# Reading a Mixed Acidic and Aromatic Surface: Design Notes on a Two-Helix Contact

The surface studied here poses two chemical problems at once. Acidic side chains call for positive charge, while aromatic and aliphatic side chains beside them call for close, greasy contact. A binder has to answer both with the few residues that two helices can present. The target is a DUF2262 domain-containing protein from Bacteroidota, and the binder is a minibinder of 83 residues. The structures and the binding outcomes in these notes are all computed, not measured in an experiment.

Target sequence: MTIEPFGNIEYKKRDKEWFGLVDNICPDNKVELSISVDNIDQDLNEKIELVKKFAADYEVIVADLYDLAYKKYKDTEFEVTREEIEKMYFLTAVNLKADNRTWWLVLEPDFNVTSIYDHFLRFTMLDRKIIWANFDINTTA

Starting design: SEKKLVEEMFDKFLEEASKKAEEAIKKVKEEKRIDNVLEKFYRQSSRFILEYKDKMDVEEAEKKLDKALAELEKVKEKVLAEN

Helix 1 of the starting design lays Phe13, Glu16, Ala17 and Lys20 against the target's Phe111. Helix 2 brings the charges. Its Arg43 and Arg47 face the target's Glu32, with Arg47 also reaching Glu108, while Glu39 pairs with the target's Arg122. Between the helices, Val28 and Arg33 meet the target's Asp118. Each variant below changes the best design so far, called the incumbent. Mutated positions always belong to the binder.

## Helix 2 against the acidic strands

The first variant carries Lys27→Thr in helix 1 and Arg47→Leu in helix 2. It scores below the incumbent, here the starting design, so neither mutation is kept. Lys27 only grazes the target's Ser115. Arg47 does more, forming salt bridges with the target's Glu32 and Glu108 and lying against its Leu21 and Thr92. The model cannot place the variant reliably, so its new contacts are unreadable. Charge is a likely factor, since leucine cannot pair with the two acids.

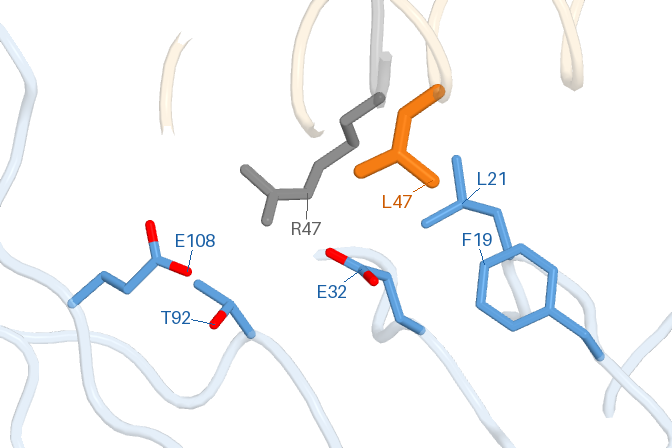
Close-up of Arg47→Leu, with the old side chain gray, the new one orange, and the target's Phe19, Leu21, Glu32, Thr92 and Glu108 blue. Throughout, dashed lines are the polar contacts of just the one model drawn; some don't hold up in repeat predictions, and the text doesn't count them.

The next variant combines Val28→Ile in the loop with Val37→Ile and Gln44→Glu in helix 2. Its predicted binding is essentially unchanged, and the incumbent stays. Ile37 keeps the contacts of Val37 with the target's Tyr117 and Asp118, while Ile28 touches that area only lightly. Glu44 still lies against Phe111, but gives up Gln44's hydrogen bond to Tyr117 and sits near Glu108, a like charge. Elsewhere, Lys40 gains contact with Phe111, Glu16 loses it, and Arg47 leaves Thr92. These small gains and losses may offset one another.

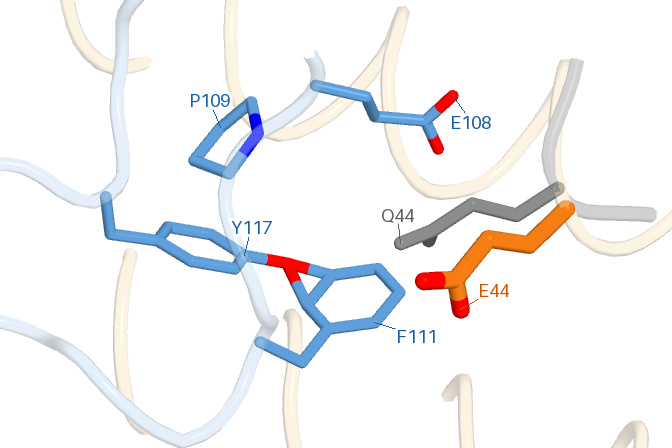
Close-up of Gln44→Glu beside the target's Glu108, Pro109, Phe111 and Tyr117.

Now take Glu39→Asp, Arg43→Met and Arg47→Lys, all in helix 2. The calculation disfavors this variant, and the incumbent is unchanged. Glu39 pairs with the target's Arg122 and rests on Phe120; Arg43 pairs with Glu32 and also rests on Phe120. No trustworthy pose emerges for the replacements. Lys47 and Asp39 keep the charges of the residues they replace, but Met43 does not, which may contribute to the loss.

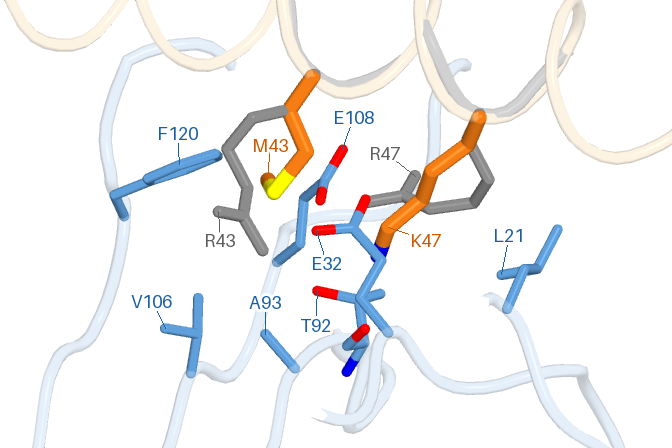
Close-up of Arg47→Lys and Arg43→Met, laid onto the earlier design's pose, with the target's Leu21, Glu32, Thr92, Glu108 and Phe120 among the residues drawn.

Another variant has Lys20→Gly and Ala21→Gly in helix 1, plus Arg47→Tyr in helix 2. Computed binding goes down, and all three mutations are dropped. Lys20 lies along the target's Phe111 and Tyr117 and hydrogen-bonds to Asn112, whereas Ala21 only brushes Tyr117. The modelled complex is too uncertain to show what replaces these contacts. Glycine has no side chain to cover the aromatic residues, and tyrosine brings no positive charge to Glu32 and Glu108; either change could be costly.

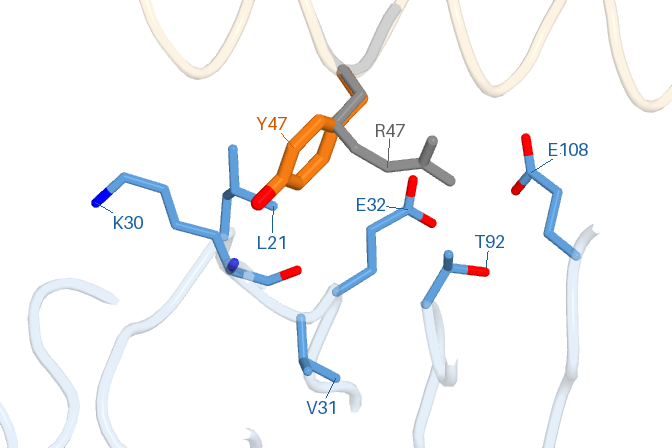
Close-up of Arg47→Tyr, laid onto the earlier design's pose, near the target's Leu21, Lys30, Glu32, Thr92 and Glu108.

Asn36→Lys, Glu39→Lys and Arg47→His come together in the variant that follows. It is expected to be a weaker binder than the incumbent, which remains in place. Asn36 hydrogen-bonds to the target's Arg122 and to the backbone of Asp118, and Glu39 forms a salt bridge with the same arginine. The new arrangement is not resolved with confidence. Two added lysines would place positive charge near Arg122, a probable source of repulsion, though His47 is altered at the same time.

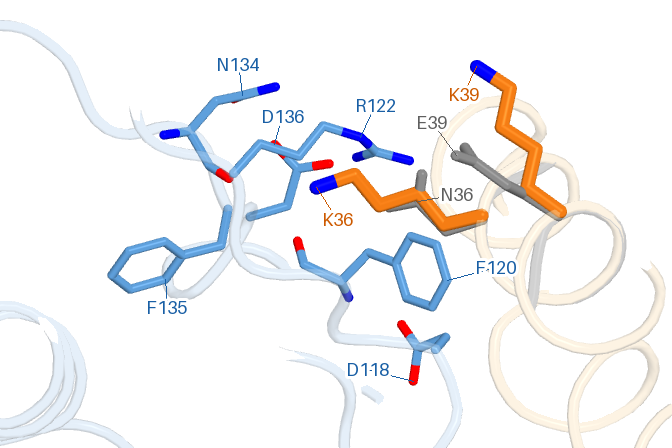
Close-up of Asn36→Lys and Glu39→Lys, laid onto the earlier design's pose, with the target's Asp118, Phe120, Arg122 and Asp136 among the residues drawn.

## The middle of helix 2 and its aromatic neighbors

Two helix 2 positions change next, Lys32→Tyr and Lys40→Pro. The variant scores below the incumbent and is set aside. Lys32 hardly meets the target, coming near only Asn134 and Asp136. Lys40 is busier: it pairs with Glu108, hydrogen-bonds to the backbone of Pro109, and lies against Pro109, Tyr117 and Phe120. What the variant does instead cannot be read from its uncertain model. Proline is generally a poor fit within a helix, which may matter here.

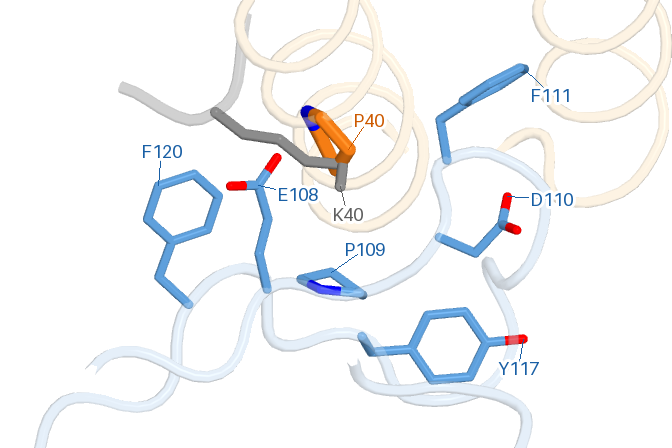
Close-up of Lys40→Pro near the target's Glu108, Pro109, Phe111, Tyr117 and Phe120.

The following variant places Glu16→Ile and Ala17→Glu in helix 1 and Arg43→His in helix 2. Predicted binding is reduced, so the incumbent carries on. Glu16 and Ala17 both lie against the target's Phe111, while Arg43 answers Glu32 and covers part of Phe120. The calculation does not settle on a clear interface for the new side chains. Histidine carries less dependable positive charge than arginine, a plausible weakness opposite Glu32, but the helix 1 changes cannot be excluded.

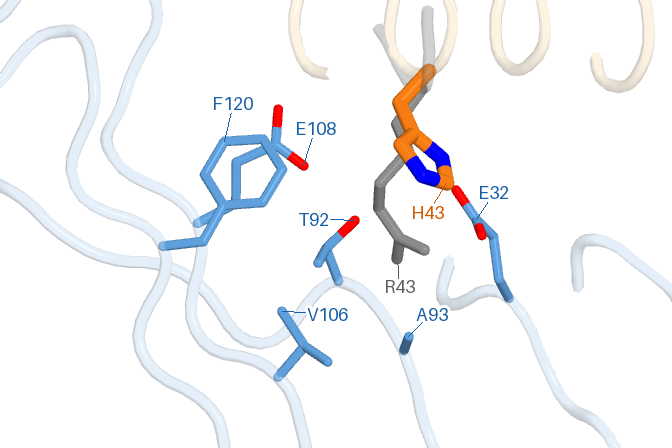
Close-up of Arg43→His near the target's Glu32, Thr92, Glu108 and Phe120.

Val28→Pro in the loop is paired with Arg43→Leu in helix 2. The calculation disfavors the pair, and neither mutation is carried forward. Val28 touches the target's Asp118; Arg43 holds its salt bridge with Glu32 and its contact with Phe120. The variant's own contacts remain unresolved. Leucine could still offer a greasy surface to Phe120, but it has no charge for Glu32, which is one likely reason for the drop.

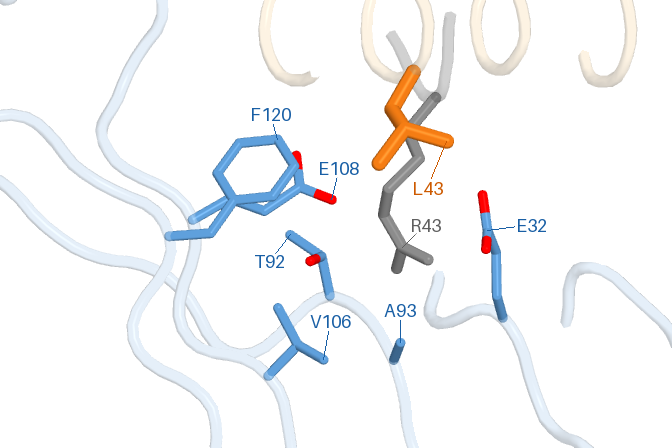
Close-up of Arg43→Leu near the target's Glu32, Thr92, Glu108 and Phe120.

Here the loop mutation Val28→Tyr joins Lys40→Tyr and Arg47→Thr in helix 2. The variant is expected to be a weaker binder, and the incumbent holds. Val28's contact with Asp118, Lys40's salt bridge with Glu108 and Arg47's pairing with both target glutamates are all put at risk together. With no dependable pose, their fates cannot be separated. Losing two positive side chains near the acids may hurt, but the three mutations cannot be judged one by one.

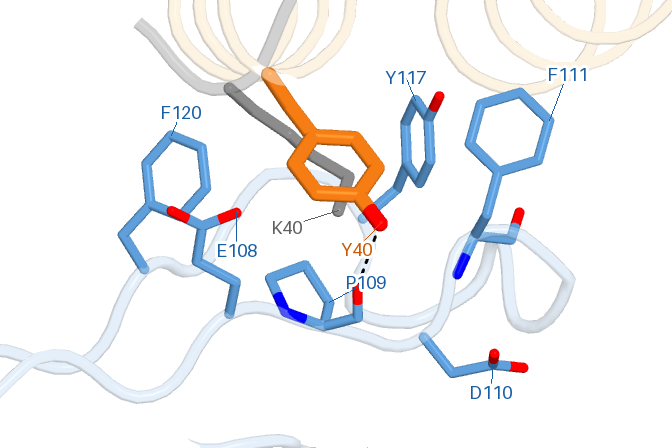
Close-up of Lys40→Tyr near the target's Glu108, Pro109, Phe111, Tyr117 and Phe120.

Toward the end of helix 2, Leu50→Ile accompanies Glu51→Arg. Computed binding goes down, and both original residues stay. Leu50 covers the target's Phe19 and Leu21, while Glu51 lies against its Lys30. The predicted placement of the variant is too doubtful to read. Arg51 would set positive charge near Lys30, so repulsion is a reasonable suspicion; isoleucine is as greasy as leucine but differently shaped, and its share is unknown.

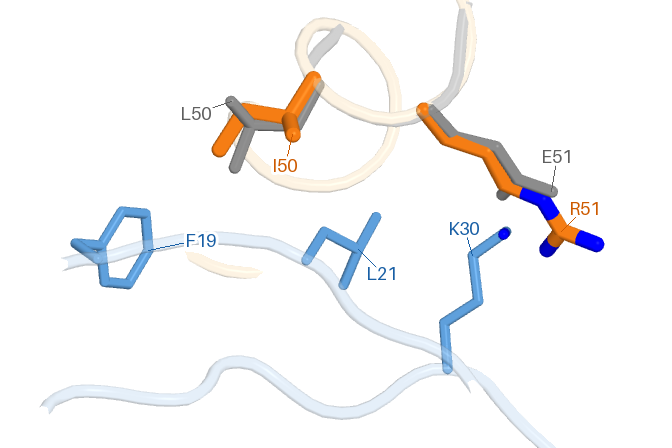
Close-up of Glu51→Arg and Leu50→Ile, laid onto the earlier design's pose, with the target's Phe19, Leu21 and Lys30.

## Where both helices meet Tyr117

One mutation in each helix defines the next variant: Ala21→Ile in helix 1 and Lys40→Tyr in helix 2. It scores far above the incumbent and replaces it, with both mutations carried forward. Ile21 now lies against the target's Tyr117, which Ala21 only brushed. Tyr40 gives up the salt bridge with Glu108 but keeps contact with Pro109, Tyr117 and Phe120, adds Phe111, and hydrogen-bonds to the backbone of Pro109 and Phe111. Gln44 loses Phe111. An aromatic side chain with a polar hydroxyl seems to suit this mixed patch, though the pair's gain cannot yet be divided.

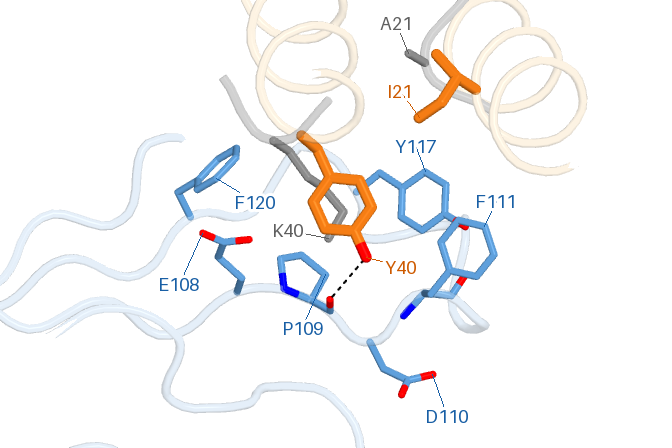
Close-up of Lys40→Tyr and Ala21→Ile near the target's Glu108, Pro109, Phe111, Tyr117 and Phe120.

From this new incumbent, a variant takes Lys20→Tyr in helix 1 with Tyr40→Trp and Arg43→Tyr in helix 2. It scores far below the incumbent, and none of the three is kept. In the incumbent, Lys20 covers Phe111, Thr114 and Tyr117, and Arg43 pairs with both Glu32 and Glu108. The model gives no clear account of the new contacts. Tryptophan is aromatic too, but it is bulkier and lacks tyrosine's hydroxyl; Tyr43 also removes a positive charge, so the blame stays shared.

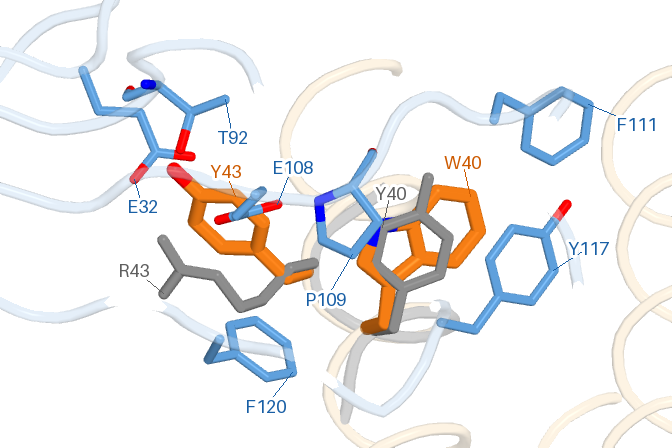
Close-up of Tyr40→Trp and Arg43→Tyr, laid onto the earlier design's pose, near the target's Glu32, Glu108, Pro109, Phe111, Tyr117 and Phe120.

Glu16→Phe and Ala17→Leu enlarge the greasy surface of helix 1, while Arg47→Asn changes helix 2. Predicted binding is strongly reduced, and the incumbent remains. Glu16 and Ala17 lie against the target's Phe111; Arg47 touches Leu21 and pairs with Glu32 and Glu108. Confidence in the variant's pose is lost, so its contacts say nothing of how Phe111 is covered. Asparagine is polar but neutral, and the missing charge is a likely part of the problem.

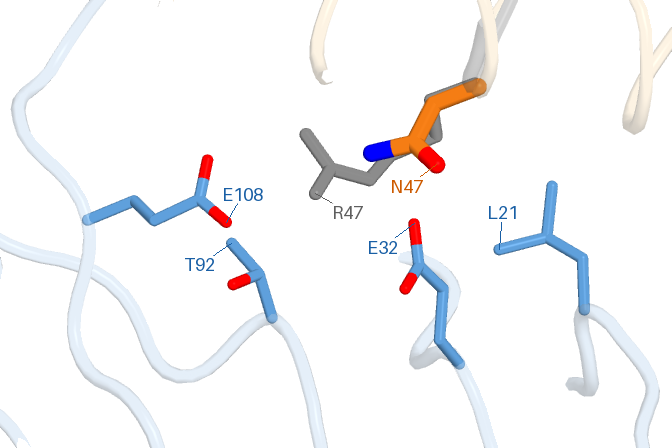
Close-up of Arg47→Asn, laid onto the earlier design's pose, with the target's Leu21, Glu32, Thr92 and Glu108.

## The loop between the helices and Asp118

Glu30→Pro in the loop and Arg33→Asn at the start of helix 2 are tried together. Computed binding stays about level, so the incumbent is not replaced. Glu30 has no lasting contact with the target, and Pro30 merely grazes Asn138. Asn33 exchanges Arg33's salt bridge with Asp118 for a hydrogen bond and still lies against that residue, while Val28 gains contact with it. A polar, uncharged side chain can apparently serve Asp118 about as well here.

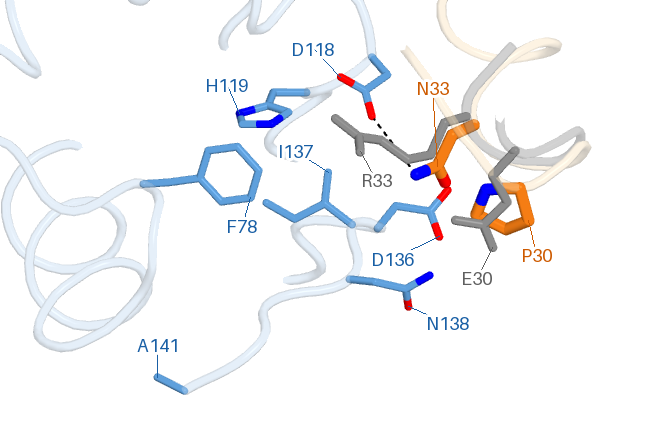
Close-up of Arg33→Asn and Glu30→Pro, with the target's Asp118, His119, Asp136, Ile137 and Asn138 among the residues drawn.

The same two mutations, Glu30→Pro and Arg33→Asn, now return with Ile21→Ala in helix 1. This variant scores above the incumbent and becomes the new one, carrying all three forward. Ala21 only brushes Tyr117, and Tyr40 loses Phe111. In exchange, Glu23 hydrogen-bonds to the target's Thr114 and lies against it, as does Ala24 by contact alone. Because the previous variant differs only at position 21, the comparison favors alanine over isoleucine in this setting. The smaller side chain may allow the new contacts with Thr114.

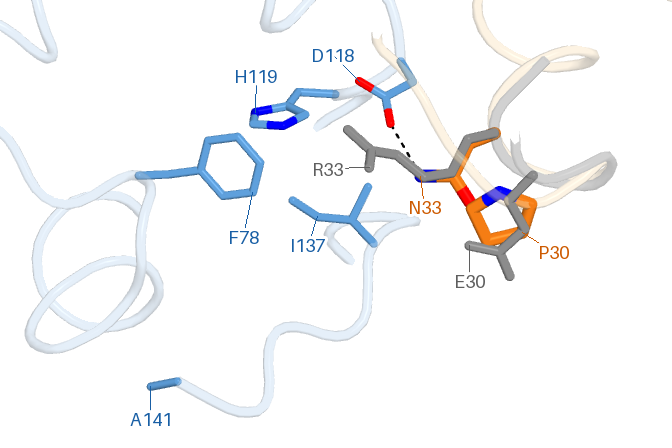
Close-up of Arg33→Asn and Glu30→Pro in this variant, with the target's Phe78, Asp118, His119, Ile137 and Ala141.

Helix 2 then receives Val37→Tyr, Leu50→Ile and Glu51→Gly. The calculation strongly disfavors the combination, and the incumbent stands. Val37 lies against Tyr117 and Asp118, Leu50 against the target's Phe19 and Leu21, and Glu51 against Leu21 and Lys30. The variant's interface cannot be modelled with confidence. Tyr37 is much larger than valine, and Gly51 gives up its side chain altogether; either may contribute, and the contacts do not choose between them.

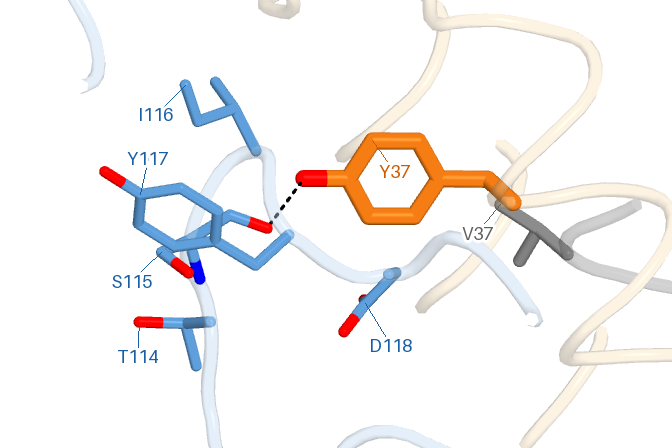
Close-up of Val37→Tyr near the target's Thr114, Ser115, Ile116, Tyr117 and Asp118.

## Thr114, Arg122 and the return to Asp118

Glu23→Asn in helix 1 and Arg43→Lys in helix 2 make up the next variant. It is expected to be a far weaker binder, and both mutations are rejected. This time the contacts can be read. Asn23 loses Thr114 entirely, and Ala24 and Lys27 let go of it too. Lys43 stays on Phe120 but forms neither of Arg43's salt bridges, with Glu32 and Glu108. Positive charge alone thus appears insufficient at position 43, although the loss at Thr114 comes with it.

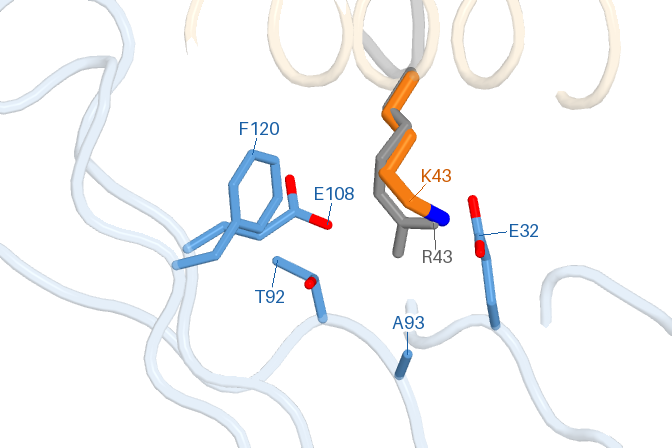
Close-up of Arg43→Lys near the target's Glu32, Thr92, Ala93, Glu108 and Phe120.

Another pair is Ala21→Tyr in helix 1 and Glu39→Tyr in helix 2. The variant scores far below the incumbent, which is retained. Ala21 has only light contact with Tyr117, whereas Glu39 lies against Phe120 and pairs with the target's Arg122. No reliable picture of the new interface is available. Tyrosine at 39 could still meet Phe120 but offers no negative charge to Arg122, a likely cost; the bulk added at 21 may be another.

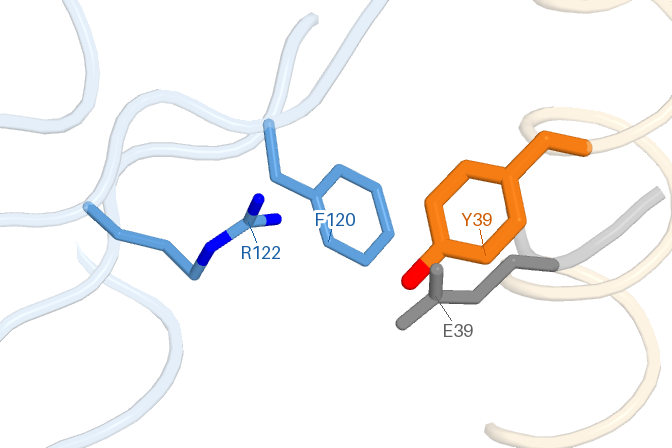
Close-up of Glu39→Tyr near the target's Phe120 and Arg122.

Ala21→Thr in helix 1 is combined with Asn33→Leu in helix 2. Predicted binding falls a long way, and the incumbent keeps Ala21 and Asn33. Asn33 hydrogen-bonds to Asp118 and lies against it. The altered design has no settled pose to compare. Leucine's side chain cannot form that hydrogen bond, so lost polarity is a fair inference, though Thr21 changes the other helix in the same step.

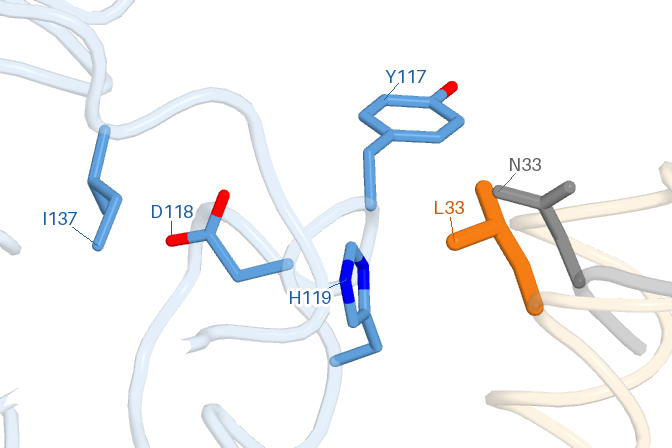
Close-up of Asn33→Leu near the target's Tyr117, Asp118, His119 and Ile137.

The overall best is therefore the design with Glu30→Pro, Arg33→Asn and Lys40→Tyr relative to the start. Its predicted binding is far better than the starting design's, and its modelled interface is confident.

Final design: SEKKLVEEMFDKFLEEASKKAEEAIKKVKPEKNIDNVLEYFYRQSSRFILEYKDKMDVEEAEKKLDKALAELEKVKEKVLAEN

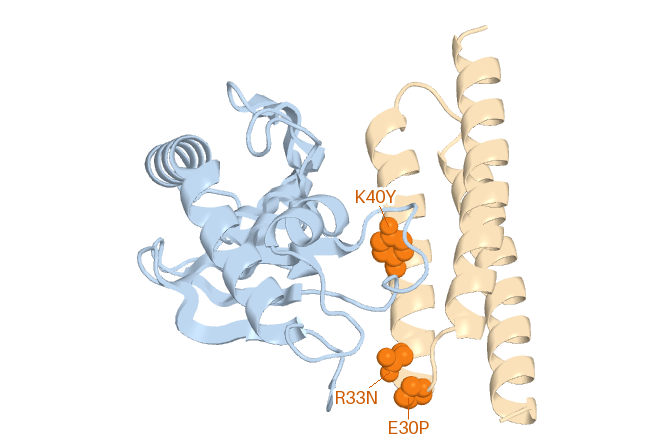
The whole final complex, with the target pale blue, the binder pale orange, and the side chains that differ from the start shown as orange spheres.

## What this target wants from a binder

The predictions favor arginine at positions 43 and 47, facing the target's Glu32 and Glu108. Every replacement tried there, lysine included, comes with a lower score, though always alongside other mutations. Glu39 suits Arg122, and its replacements share the same pattern and the same doubt.

Position 40 favors tyrosine beside Pro109, Tyr117 and Phe120. The gain first appears with Ile21 and outlasts its removal, which points to Tyr40 without proving it. Tyr40 does not rescue the variant that also changes Val28 and Arg47, and proline and tryptophan appear only in losing combinations.

At position 33, a polar side chain is preferred for Asp118: arginine and asparagine score alike when Pro30 comes with the asparagine, while leucine appears in a much weaker variant. Position 21 favors small alanine over isoleucine in the one clean comparison; glycine, threonine and tyrosine there all come with losses. Glu23 is worth keeping for Thr114.

For the greasy contacts, keep Leu50 on the target's Phe19 and Leu21, and a modest aliphatic residue at 37, where valine and isoleucine fare alike. Glu16 and Ala17 are best left against Phe111. Above all, avoid trading the paired charges for extra greasy surface, and avoid placing positive charge near Arg122 or Lys30. These remain computed preferences, and combined mutations leave many individual effects open.